Target, the DMP19 C-terminal domain-containing protein (a DNA mimic) from Gimesia: MKYDEYWDTLVNRVYQQNEILTGVEETFYRFACIYGENMVDGIQSYFERRIQEYPKDLAALQEHGFSKIAETLQEAKTILFGQVEITSELVDQIFDEMYEDESLSDRIDQELSSTYDALIFELEVLYDFNIKLGVENELFTE

Starting design, a 75-residue minibinder: MTKAEQIIELADKLVINRLKFPGNRNPKYKELAEEAIEEIKKILREGLDEISEEDRENLKRNRYVKRIFFEVKKE

In silico complex, binder last:
Amino acid sequence: MKYDEYWDTLVNRVYQQNEILTGVEETFYRFACIYGENMVDGIQSYFERRIQEYPKDLAALQEHGFSKIAETLQEAKTILFGQVEITSELVDQIFDEMYEDESLSDRIDQELSSTYDALIFELEVLYDFNIKLGVENELFTE
Amino acid sequence: MTKAEQIIELADKLVINRLKFPGNRNPKYKELAEEAIEEIKKILREGLDEISEEDRENLKRNRYVKRIFFEVKKE
Repeated sequence: MKYDEYWDTLVNRVYQQNEILTGVEETFYRFACIYGENMVDGIQSYFERRIQEYPKDLAALQEHGFSKIAETLQEAKTILFGQVEITSELVDQIFDEMYEDESLSDRIDQELSSTYDALIFELEVLYDFNIKLGVENELFTE
Repeated sequence: MTKAEQIIELADKLVINRLKFPGNRNPKYKELAEEAIEEIKKILREGLDEISEEDRENLKRNRYVKRIFFEVKKE
């Protein structure tokens, strides 16, 4: 199965069929989601849409040698939410405030800009690693 | 189908195609997600009053949809 077909099927398995992934498929899906949420709509989008996965994302990144990505996400978390433990209520509160106040949203985007610049290169390395991981474990062919 | 039910169906289309685009980079998935966004916006612009407050709050539990409510409000 080629990568494009595999990824399409894998998203259907997780999102439509509610499959719980394990092993290398879980790692692959996780890194693809980390890449995608940050690269398409920026680092705010990652936290807005993927906050429940953030602790597991950090652990997986650190386990596989992507500590720079993990550190950059932690820096962005501090900018968005402060030095406190993230909760669903805090995420909802902060994003509601940014929805209502464009000047707050713009200031946070400005504060995140150098953090995001540092992240882009490392995310492309993560993507290349993830493709290699999938091919080496026979999930798909390129 | 109610307007709330239409938005639920469009939100599923939005989310699944949004999830597929970054890993696949096929513009088809981006286009389908953008179509779903525009269809949701159209329903909200034309029929918000037909959606109860309870249904609006339930729909906003999906953060993709919540952002669309916000964007339409700012127009």

The site is helical and rich in acidic residues. Binder helix 1 lies against target Trp7, Val11, Tyr15 and Val40, while helix 4 meets target Glu48, Arg49, Asp92, Asp96 and Tyr99. All structures and outcomes here are computed, and none is measured. Each variant changes the binder and is compared with the incumbent, the best design so far.

## Positions 24 and 64

What does Asn24→Arg + Tyr64→Pro do? The pair is predicted to be harmful. Asn24 in helix 1 hydrogen-bonds to the backbone of target Asp4, and Tyr64 in helix 4 rests against target Arg49. Neither replacement keeps a lasting contact, so either could be responsible.

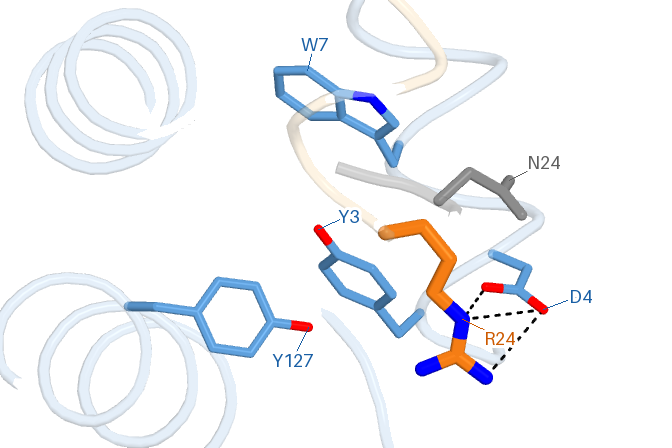
Asn24→Arg near target Asp4 and Trp7, with the old side chain gray, the new one orange and target residues blue. Dashes in these pictures mark polar contacts in a single prediction; the text counts only contacts that most of the models share.

## Position 61

Does Arg61→Lys matter? It is predicted to be harmless, and the incumbent stays. Both residues are positive, and neither engages the target consistently from this spot in helix 3.

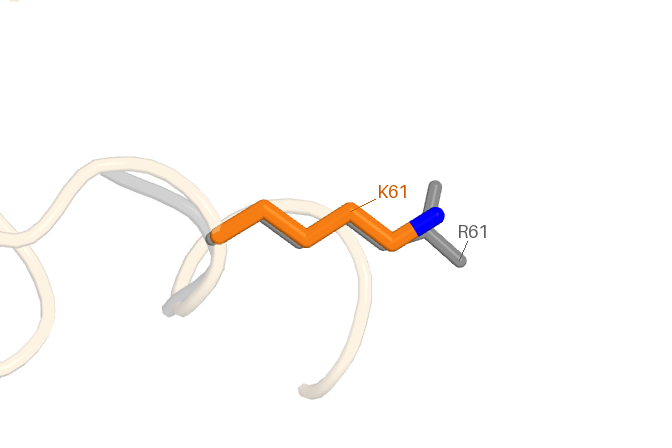
Arg61→Lys, with no target residue near enough to draw.

## Positions 20 and 66

How does Lys20→Gln + Lys66→His fare? This variant is expected to be a weaker binder. Gln20 in helix 1 merely touches target Trp7, giving up lysine's salt bridge to target Asp8 and its hydrogen bonds. His66 in helix 4 trades a salt bridge to target Asp96 for packing against target Tyr99. Losing positive charge on an acidic surface may explain the result, though the two changes cannot be separated.

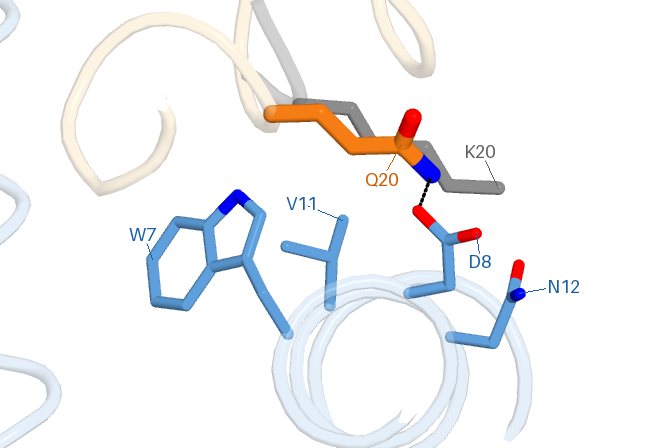
Lys20→Gln beside target Trp7, Asp8, Val11 and Asn12.

## Position 25

What follows from Arg25→Phe? The change is predicted to be helpful, and this variant becomes the incumbent. The loop arginine hydrogen-bonds to target Tyr35 and pairs with target Glu124, whereas phenylalanine lies against Tyr35. Contact between the rings apparently outweighs both polar links.

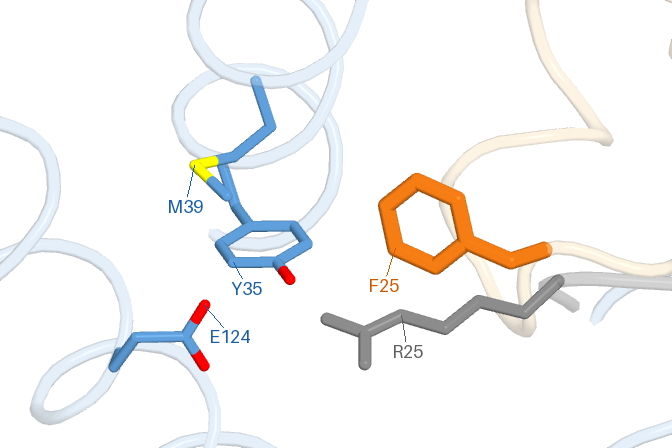
Arg25→Phe near target Tyr35, Met39 and Glu124.

## Position 63

What happens with Arg63→Gln? A weaker binder is expected. From helix 4, arginine packs against target Glu48, hydrogen-bonds to its backbone and forms a salt bridge with target Asp92. Glutamine offers only a hydrogen bond to Asp92, probably too little in exchange.

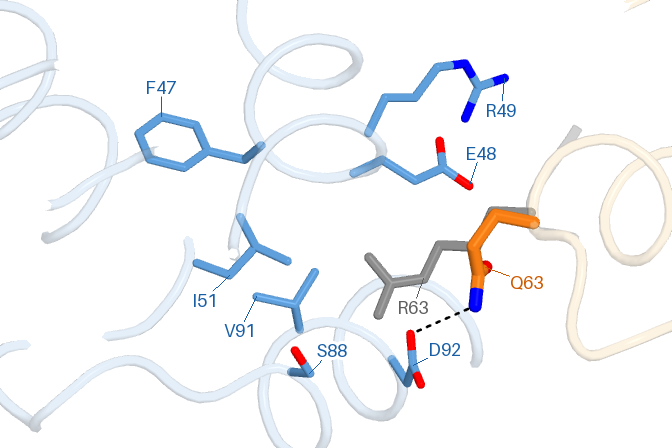
Arg63→Gln near target Glu48 and Asp92.

## Position 19

What is the effect of Leu19→Phe? It is predicted to be very harmful. Leucine in helix 1 touches target Val11 and Tyr15, but phenylalanine keeps only Tyr15. The larger, rigid ring probably fits this space poorly.

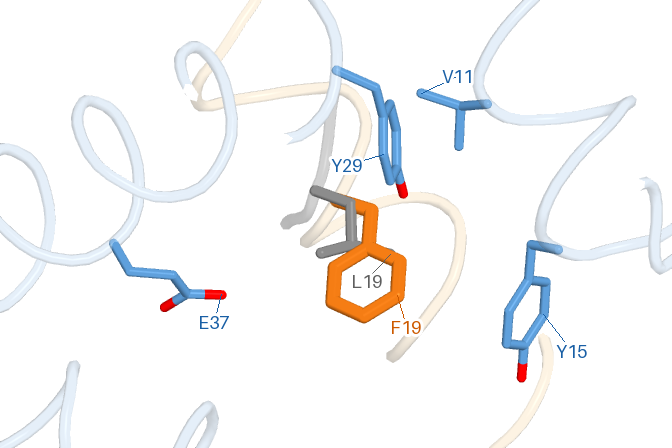
Leu19→Phe beside target Val11 and Tyr15.

## Position 25 again

How does Phe25→Leu compare? The variant is expected to be a weaker binder. Leucine loses the loop's hold on target Tyr35, suggesting that hydrophobicity alone is insufficient and that the ring's reach or flat face matters.

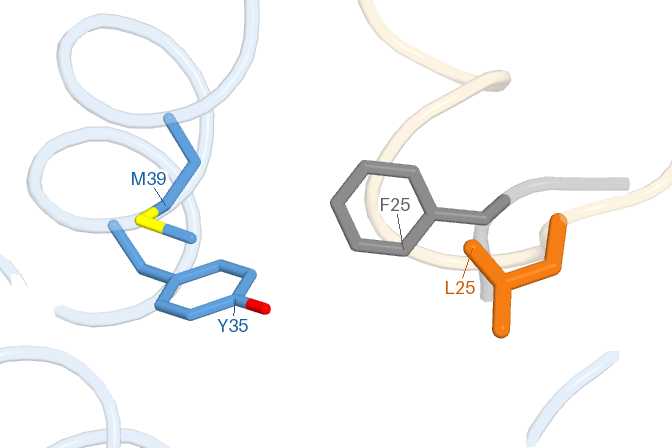
Phe25→Leu near target Tyr35 and Met39.

## Position 64

What does Tyr64→His do? It is predicted to be harmful. Histidine still lies against target Arg49, so the local contacts do not explain the drop. Elsewhere, binder Arg18 loses touch with target Val40, and binder Asn24 loses a hydrogen bond to target Asp4.

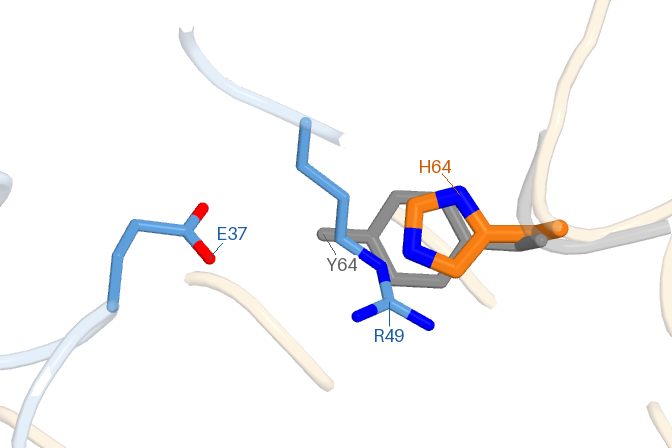
Tyr64→His near target Glu37 and Arg49.

## Positions 16 and 18

What comes of Ile16→Tyr + Arg18→His in helix 1? A much weaker binder is expected. Tyr16 keeps isoleucine's partners and adds contact with target Val11 and a hydrogen bond to target Asn12. His18, however, replaces salt bridges to target Glu37 and Asp41 with a hydrogen bond to Glu37, and binder Lys20 loses its bridge to target Asp8. The lost charge pairs are a plausible cause, but tyrosine's bulk may contribute.

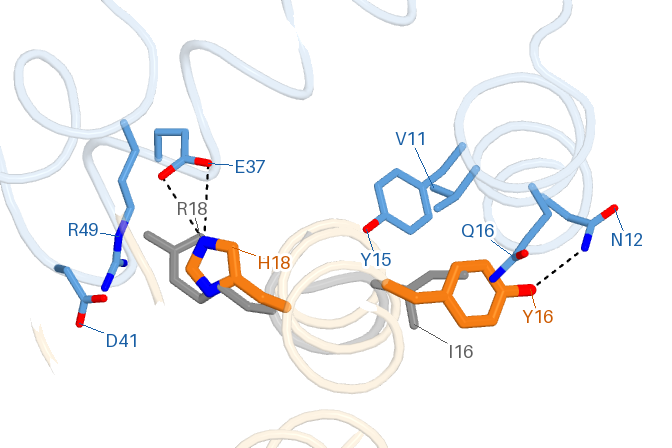
Ile16→Tyr + Arg18→His near target Asn12, Tyr15, Glu37 and Asp41.

## Position 12

How does Asp12→Tyr fare? The change is predicted to be very harmful. Aspartate in helix 1 hydrogen-bonds to target Tyr15. Tyrosine drops that bond and lies against target Val11, Asn12 and Gln16, while binder Leu19 loses Val11. The bulky ring seems to shift the helix.

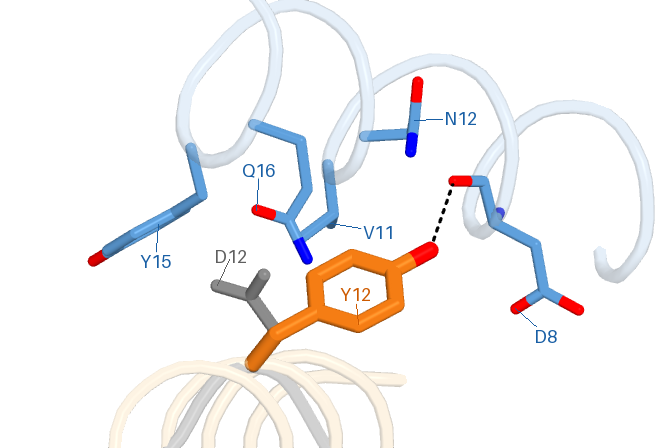
Asp12→Tyr near target Asn12, Tyr15 and Gln16, with the old binder laid onto the new pose.

## Position 64 again

What about Tyr64→Gln? It is predicted to be harmless but brings no gain, so tyrosine stays. Glutamine also packs against target Arg49, suggesting that a ring is unnecessary. Why it does better than histidine is unclear from the contacts.

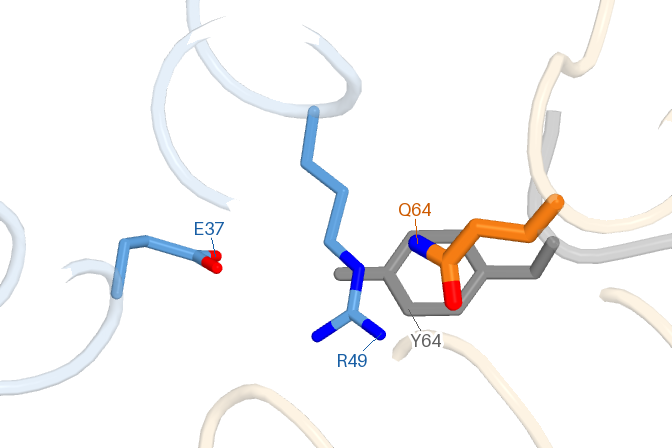
Tyr64→Gln near target Glu37 and Arg49.

## Position 63 again

What does Arg63→Glu do? This variant is expected to be a weaker binder. Arginine's links to target Glu48 and Asp92 give way to a negative charge close to both, which probably repels them.

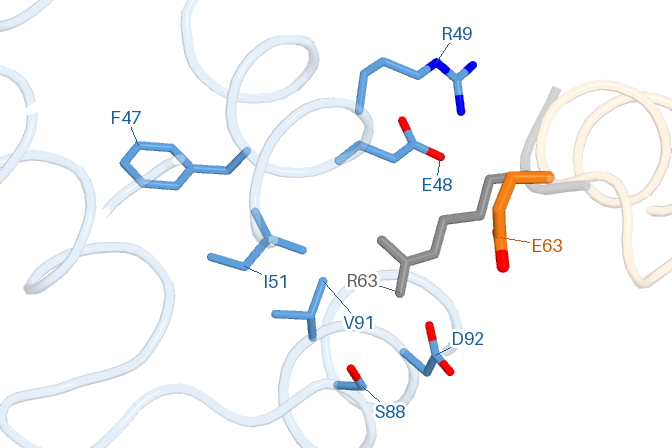
Arg63→Glu near target Glu48 and Asp92.

## Positions 16 and 63

What follows from Ile16→Leu + Arg63→Pro? Together they are predicted to be helpful, and both enter the incumbent. Leu16 keeps target Tyr15 and Gln16 but releases target Asn12. Pro63 gives up arginine's polar links and nestles against target Glu48 and Arg49, while binder Lys66 takes over the salt bridge to target Asp92. That handover may explain why arginine is dispensable here, but neither change can be credited alone.

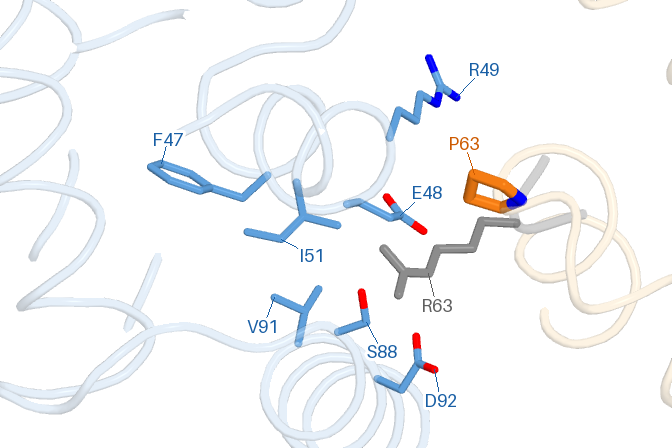
Arg63→Pro near target Glu48, Arg49 and Asp92.

## Position 12 again

How does Asp12→His compare? A much weaker binder is expected. Histidine hydrogen-bonds to target Gln16 instead of target Tyr15. As with tyrosine, the likely cost is losing a small, negative side chain that bonds to Tyr15.

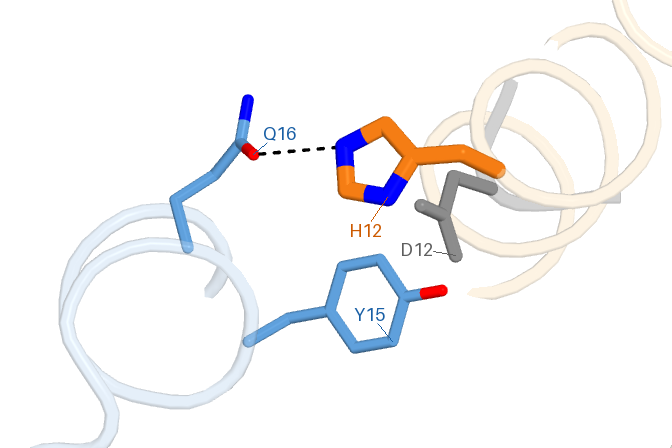
Asp12→His beside target Tyr15 and Gln16.

## Position 22

What is the effect of Pro22→Ile? It is predicted to be helpful and is carried forward. In helix 1, isoleucine keeps proline's contacts with target Gly36 and Val40 and reaches target Cys33 and Glu37 as well. Binder Phe25 also gains contact with Val40. The branched side chain probably fills the space beside the tiny glycine more fully.

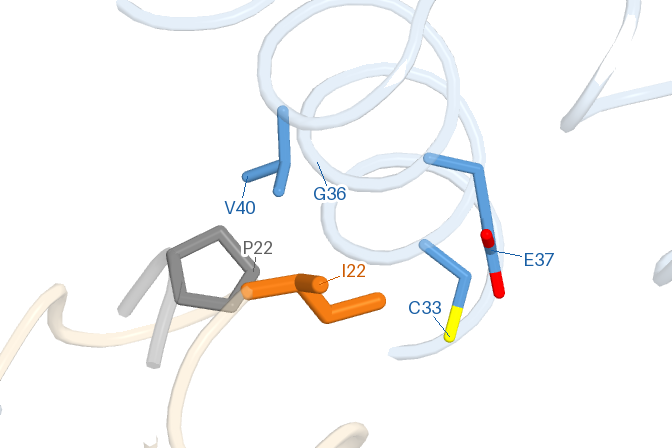
Pro22→Ile among target Cys33, Gly36, Glu37 and Val40.

## Position 70

Does Phe70→Trp matter? It is predicted to be harmless, with no advantage, so phenylalanine stays. Both rings lie against target Tyr99 and Glu100 from helix 4. Tryptophan adds a hydrogen bond to target Asp96, but binder Lys73 loses its salt bridge to Glu100, and the effects may cancel.

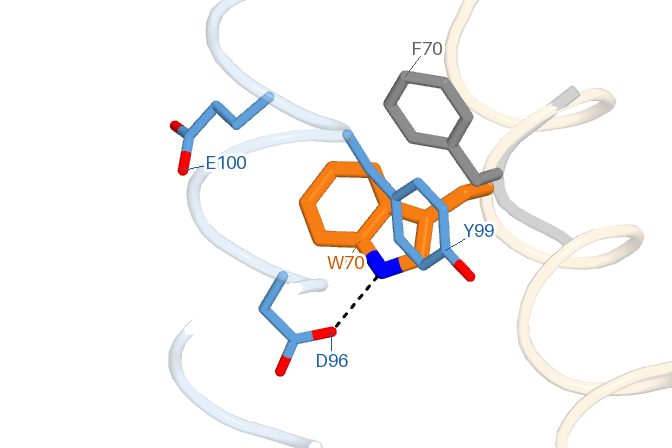
Phe70→Trp beside target Asp96, Tyr99 and Glu100.

## The resulting design

The best design carries Ile16→Leu + Pro22→Ile + Arg25→Phe + Arg63→Pro. It is expected to be a much stronger binder than the start, and its interface is modelled with confidence.

Final sequence: MTKAEQIIELADKLVLNRLKFIGNFNPKYKELAEEAIEEIKKILREGLDEISEEDRENLKRNPYVKRIFFEVKKE

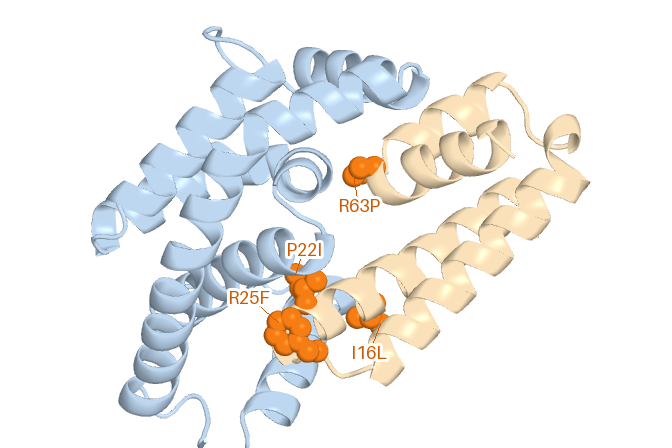
The final complex, with the target pale blue, the binder pale orange and side chains that differ from the start as orange spheres.

## What this target wants

The predictions favor well-fitted nonpolar side chains along helix 1 and the following loop: Leu19 against target Val11 and Tyr15, Ile22 over target Gly36 and Val40, and Phe25 against target Tyr35. They also favor keeping binder Asp12 bonded to target Tyr15. Binder Leu16 and Pro63 are supported only as a pair.

Positive residues at binder positions 18, 20 and 66 appear to suit the target's acidic surface, though each was changed only alongside another residue. Position 64 accepts tyrosine or glutamine, and position 70 phenylalanine or tryptophan.

The predictions argue against tyrosine or histidine at binder position 12, phenylalanine at 19, leucine at 25, glutamine or glutamate at 63, and histidine at 64.